Designing a minibinder for a Bacillales universal stress protein

The binder covers a largely hydrophobic surface on a universal stress protein from Bacillales, made up of the target's last strand, the helices beside it and the start of its chain. The 74-residue minibinder pairs its fourth strand with that target strand through backbone hydrogen bonds and lays its helix alongside.

Target sequence: MYKRILIAVDGSENSQRAAYHAAWLATVSPNASVTVLYVLNYDRTRTDVILDADVADLHLKRKEQIEPILDIFGKQQVKHELVIRHGEPSPTIVAYANEEQFDLVIIGSRGLNSFQEMLLGSVSHKVAKRVTAPVLIIK

Starting binder sequence: GTREERRDIDGAPALLIVIAEPRPGGRVRYTIYAFLTRPNGEEFLAVFVVEDDPANAERKVAEFYALYRLLVAQ

Modelled complex:
Amino acid sequence: MYKRILIAVDGSENSQRAAYHAAWLATVSPNASVTVLYVLNYDRTRTDVILDADVADLHLKRKEQIEPILDIFGKQQVKHELVIRHGEPSPTIVAYANEEQFDLVIIGSRGLNSFQEMLLGSVSHKVAKRVTAPVLIIK
Amino acid sequence: GTREERRDIDGAPALLIVIAEPRPGGRVRYTIYAFLTRPNGEEFLAVFVVEDDPANAERKVAEFYALYRLLVAQ
């Protein structure tokens, strides 16, 4: 039974699908909690952030990407927290997951269109090989 | 070893492909591909990966099996 669940999100529809699964898994575990890890690739964000007029647009995009995911957990009355980190997604997810002790790590991923994409080591699969906790990839 | 397992989950068929790989230090890695079809016909893939001592890994796989039907309720 999973008590401490990490879900890594980027705000895509794949992340929302993974969040629904994380919420359902948490509801079957007494006192389960979900940590939502949102990773910003700040090399691209820094260019946008330098322009003061664009700061409000960045906050709006972040809210639009993250809020639907948090709403999923809120509607299911699942204890949750948001953690924001900056860096490359794969190494940042691995470092955070291994630094904290989770019972399950959930990652949304594209790839139902081709067996080769799924079997040839997607980025999510490479993360799963380095994370010490069990990893569930939703595609 | 590799094994195939077919299940019916709330009227939706499921195919499980289970791969067990020996790892250094007497550990084992399980990779489970769960190919699922929701009642609306949507195809769905969940991939579960765990590497641990054999008894711990088998326990975590059993826990995943107990809960995998919740993944198709979406």
């Amino acid at each position: 039974m999973y008590k401490r669940i990490l879900i890594a999100v980027d705000g895509s529809e794949n992340s929302q699908r993974a969040a629904y699964h994380a919420a359902w898994l948490a509801t079957v575990s007494p006192n389960a909690s979900v940590t939502v890890l949102y990773v910003l690739n700040y090399d691209r964000t820094r260019t946008d952030v330098i322009l003061d007029a664009d700061v409000a647009d960045l906050h709006l995009k972040r809210k639009e990407q993250i809020e639907p995911i948090l709403d999923i957990f809120g509607k299911q009355q699942v204890k949750h927290e948001l953690v924001i980190r900056h860096g490359e997604p794969s190494p940042t997810i691995v470092a955070y997951a291994n630094e904290e002790q989770f019972d399950l790590v959930i990652i949304g991923s594209r790839g139902l269109n081709s067996f080769q994409e799924m079997l040839l080591g997607s980025v999510s699969h490479k993360v799963a090989k380095r994370v010490t906790a069990p990893v569930l990839i939703i595609k | 070893g590799t094994r195939e397992e077919r299940r019916d989950i709330d009227g939706a068929p499921a195919l499980l492909i289970v791969i067990a790989e020996p790892r250094p230090g007497g550990r084992v890695r399980y990779t489970i591909y769960a190919f699922l079809t929701r009642p609306n016909g949507e195809e769905f893939l969940a991939v579960f990966v765990v590497e641990d001592d054999p008894a711990n890994a088998e326990r975590k796989v059993a826990e995943f099996y107990a809960l995998y039907r919740l993944l198709v309720a979406q």

All structures and outcomes here come from computational prediction, and none has been measured. Each candidate makes one or more substitutions in the current lead, the best binder so far, and is compared with it.

Does R7A+V28I raise, lower or preserve predicted binding to the target?

Result: It preserves it, and the starting design remains the current lead. These binder positions, on the first and third strands, have no stable contact with the target before or after. Binder F48 loses touch with target L136 at no evident cost.

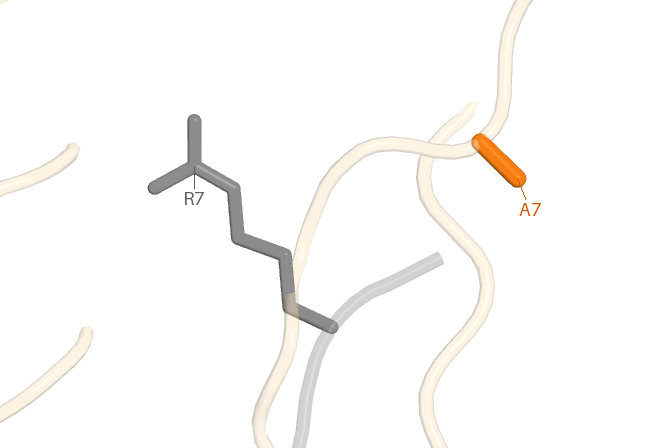
R7A is shown with the old binder laid onto the new pose, the old side chain gray and the new one orange; target residues, otherwise blue, are too distant to appear. These views use one predicted model apiece and draw its polar contacts as dashes; the discussion ignores those that don't recur across predictions.

In which direction does E63D+L67M push predicted binding?

Result: Upward, and this candidate becomes the current lead. In the binder helix, E63 only grazes target M1 and Y2, whereas the shorter D63 rests against Y2. Binder M67 keeps leucine's contacts with target Y2 and L25 and adds M1. A closer fit around the start of the target chain may explain the gain, though this pair cannot show which substitution is responsible.

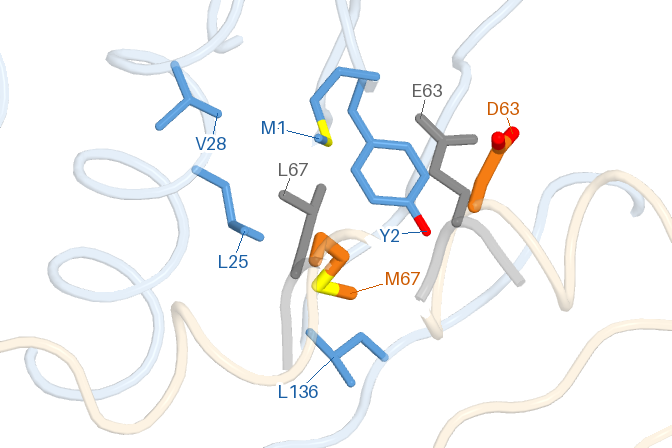
E63D+L67M is shown with target M1, Y2, L25, V28 and L136.

Is any binding penalty predicted from Y33L+L70M?

Result: None, and no bonus either, so neither is kept. On the binder's third strand, position 33 exchanges a faint contact with target M118 for packing against F115. In the helix, M70 retains target V28 but loses L25. These hydrophobic exchanges may roughly balance.

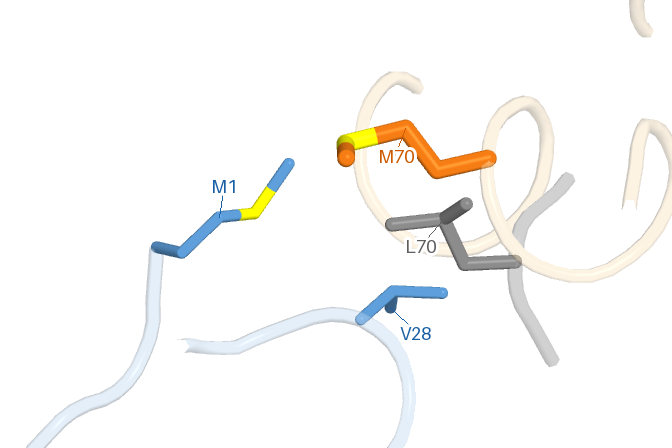
L70M is shown with target M1 and V28, the old binder overlaid on the new pose.

Briefly: L70K+A73L and predicted binding?

Result: No appreciable effect, and the current lead stands. Binder K70 lies against target M1 and V28 instead of L25 and V28, while L73 loses alanine's contact with target W24. The hydrocarbon stem of lysine can plausibly stand in for leucine at this end of the helix.

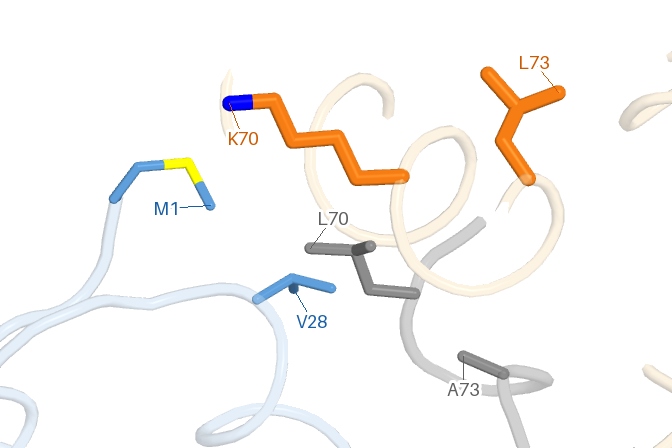
L70K+A73L is shown with target M1 and V28, the old binder overlaid on the new pose.

Does F48V raise, lower or preserve modelled binding?

Result: It lowers it sharply. F48, on the binder's pairing strand, presses against target P134, while valine only brushes V135 and L136, and the binder shifts. The large ring probably helps seat the strand on this nonpolar patch.

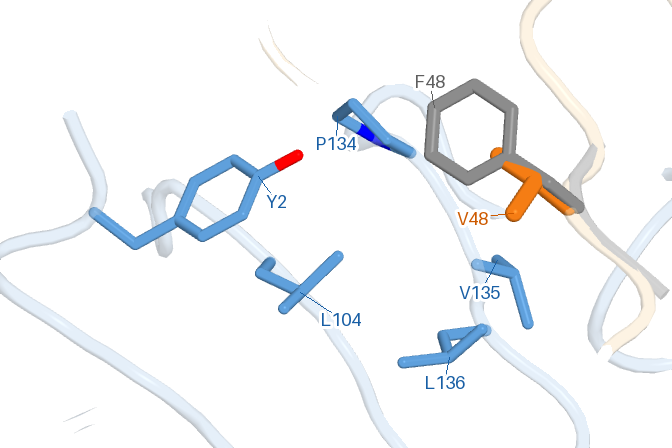
F48V is shown with target Y2, L104, P134, V135 and L136.

In which direction does F48A push computed binding?

Result: Far downward. Alanine still touches target P134, but the pose moves and binder L45 loses both its backbone hydrogen bond and its packing with target K139. A new salt bridge from binder E43 to K139 does not make up the difference. Contact with P134 alone appears insufficient.

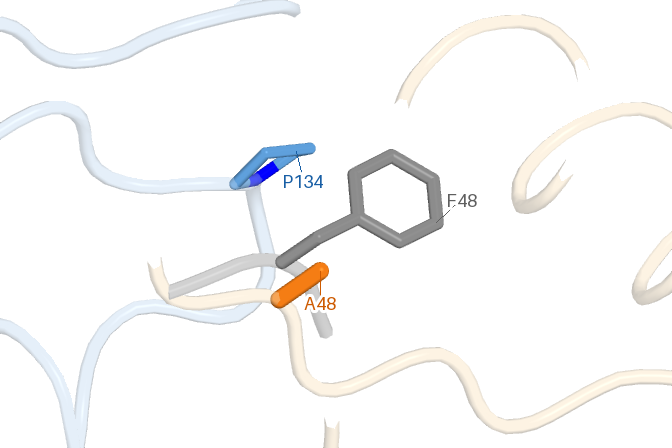
F48A is shown with target P134, the old binder overlaid on the new pose.

Is any binding penalty expected from V47L?

Result: Yes, a penalty. Leucine keeps this strand position's backbone hydrogen bond to target I137 and adds packing against it, while binder L70 loses target L25. The contacts do not clearly explain the drop. One possibility is that valine, branched close to the backbone, better supports a strand.

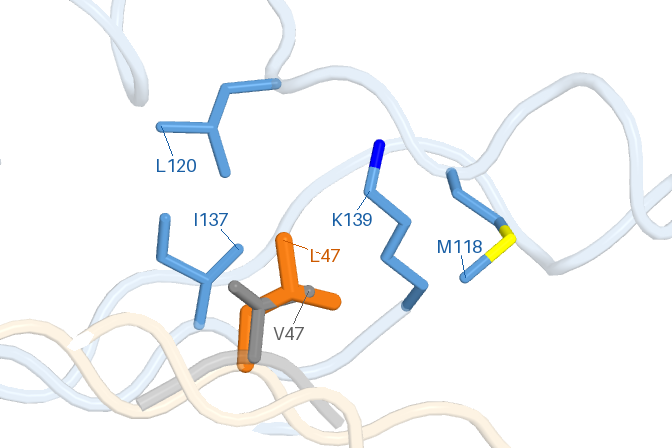
V47L is shown with target M118, L120, I137 and K139.

Briefly: Y33S+L70P and modelled binding?

Result: The pair impairs it. Binder position 33 trades a glancing contact with target M118 for one with F115, and P70 gives up leucine's packing against target L25 and V28. Proline lacks the backbone hydrogen a helix uses for bonding, making it a likely cause, but its effect is not separated from that of Y33S.

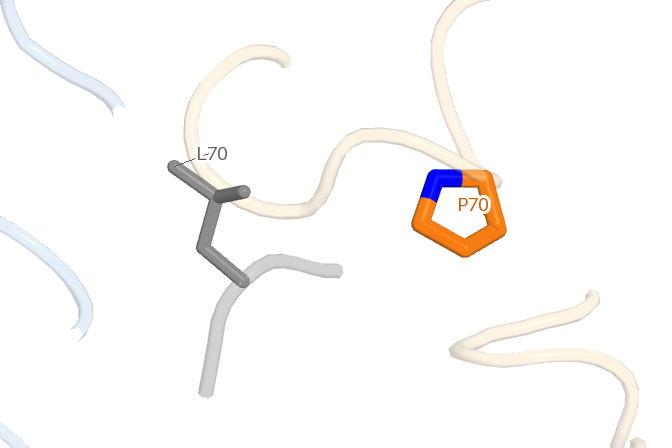
L70P is shown with the old binder overlaid on the new pose and no target residue near enough to draw.

Does F48G raise, lower or preserve predicted binding?

Result: It lowers it greatly. With no side chain, binder G48 loses target P134 and only skims V135. Binder F64 now meets both residues, and binder M67 reaches target L136, but these helix contacts apparently cannot replace the ring. Glycine's flexibility may also loosen the strand.

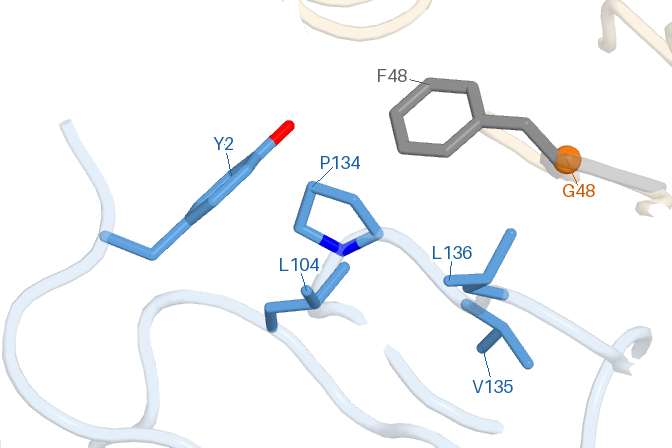
F48G is shown with target Y2, L104, P134, V135 and L136.

In which direction does E43Q+V47A push expected binding?

Result: Downward. Binder position 43 makes no lasting target contact in either form. A47 keeps the backbone hydrogen bond to target I137 and even gains packing with L120 and I137, so the contacts leave the loss unexplained. Alanine's weaker preference for strands could matter, although E43Q may contribute too.

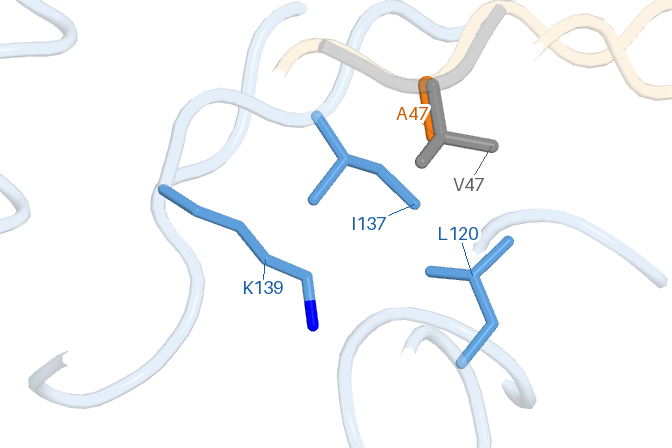
V47A is shown with target L120, I137 and K139.

Is any binding penalty predicted from V47Y?

Result: Yes, a large one. The backbone at binder position 47 now bonds to target V135 instead of I137, and the ring lies against target A128 and K129. Binder E43 takes over from L45 as the backbone partner of target K139. The pairing has thus slipped by two residues, perhaps because tyrosine is too bulky for valine's place.

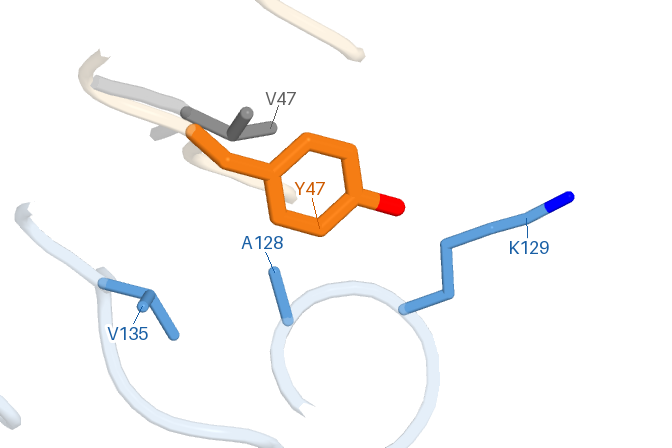
V47Y is shown with target A128, K129 and V135, the old binder overlaid on the new pose.

Briefly: L45E and computed binding?

Result: Essentially no effect, so L45 stays. Glutamate preserves this strand position's backbone hydrogen bond and packing with target K139 and adds contact with target M118. No salt bridge to the lysine appears. The backbone may matter more here than the side chain.

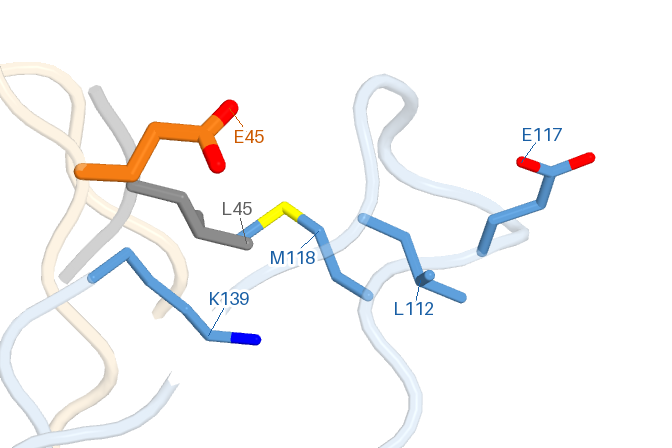
L45E is shown with target L112, E117, M118 and K139.

Does A46M raise, lower or preserve predicted binding?

Result: It raises it, and this candidate becomes the current lead. On the pairing strand, alanine scarcely reaches target L136, I137 and I138, whereas methionine settles against L25 and L136. Its longer nonpolar side chain probably fills space between the target's helix and strand. The pose also shifts: binder M67 and L70 leave target L25, while binder R38 gains packing with target Y20 and W24 and a hydrogen bond to the Y20 backbone.

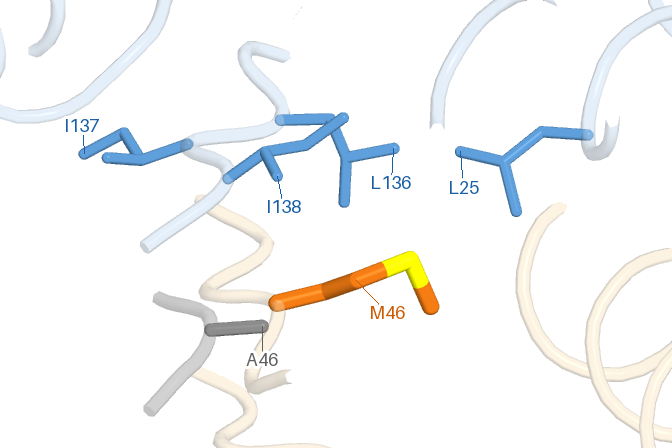
A46M is shown with target L25, L136, I137 and I138.

In which direction does Y68M push modelled binding?

Result: Steeply downward. Neither side chain at this helix position holds a contact with the target, yet the binder moves and its R38 loses hydrogen bonds to target Y20 and H21. The effect is presumably indirect, with tyrosine perhaps bracing the binder's own fold.

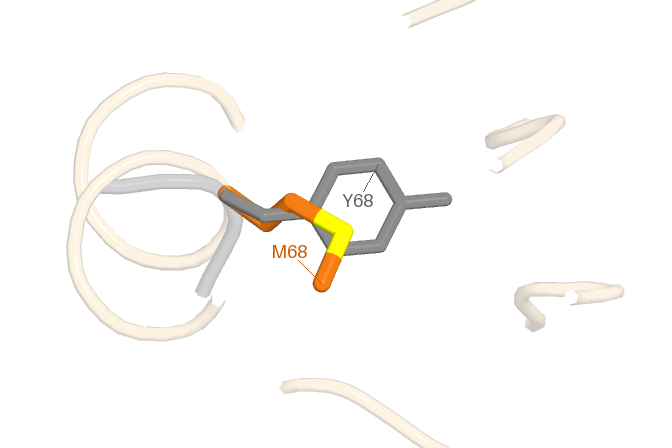
Y68M is shown with the old binder overlaid on the new pose and no target residue within drawing range.

Is any binding penalty expected from F48M?

Result: Yes, a heavy one. In the current lead, F48 spans target L104, P134 and L136. Methionine retains only P134, and the binder adopts a different pose. Since even a sizeable hydrophobic replacement fares poorly, the ring's flat, rigid shape seems to matter.

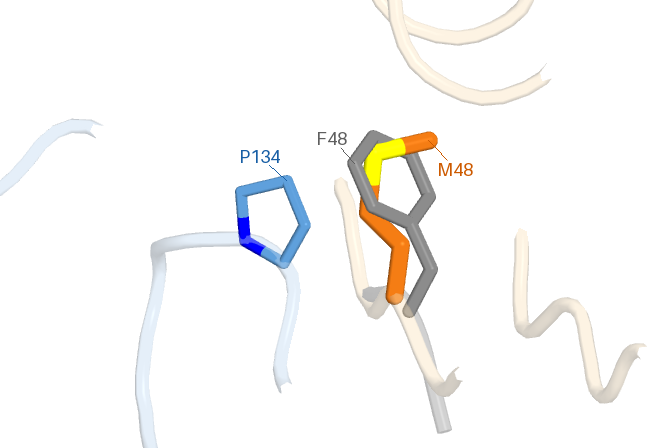
F48M is shown with target P134, the old binder overlaid on the new pose.

Briefly: M67L and predicted binding?

Result: It impairs it severely. Restoring the original leucine keeps contact with target Y2 and adds P134, but the binder sits in a different pose. Unbranched, flexible methionine may fit the lead's arrangement more easily. This supports M67 when M46 and D63 are present, without settling its share of the earlier paired gain.

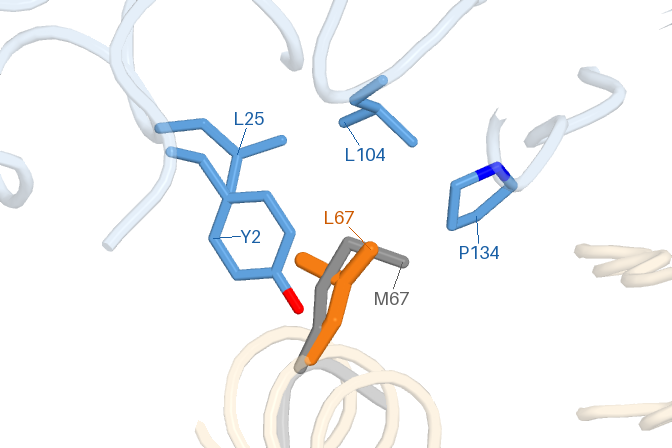
M67L is shown with target Y2, L25, L104 and P134, the old binder overlaid on the new pose.

The best design overall carries A46M+E63D+L67M. It is predicted to bind far better than the start, and its interface is modelled with confidence.

Final binder sequence: GTREERRDIDGAPALLIVIAEPRPGGRVRYTIYAFLTRPNGEEFLMVFVVEDDPANAERKVADFYAMYRLLVAQ

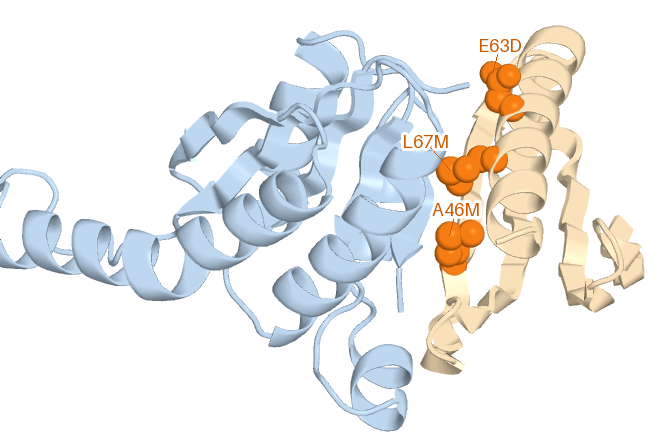
The whole final complex is shown with the target pale blue, the binder pale orange and the side chains of A46M+E63D+L67M as orange spheres.

The predictions favor a binder strand whose positions 45, 47 and 49 hydrogen-bond to the backbone of target K139, I137 and V135. Along it, they favor a long nonpolar methionine at 46 reaching target L25 and L136, a compact valine at 47, and a phenylalanine ring at 48 covering target L104, P134 and L136. In the binder helix, they favor D63 with M67 against target Y2, and tyrosine at 68 despite its lack of steady contact. Binder R38, F44 and L71 cover the target helix from Y20 to V28, though no alternatives to them are tested.

Binder position 45 tolerates glutamate, and position 70 accepts methionine or lysine in the pairs tried. The predictions argue against smaller or more flexible residues at 48, methionine at 68, a return to leucine at 67, and replacing V47, especially with tyrosine. Proline at 70 is probably best avoided too.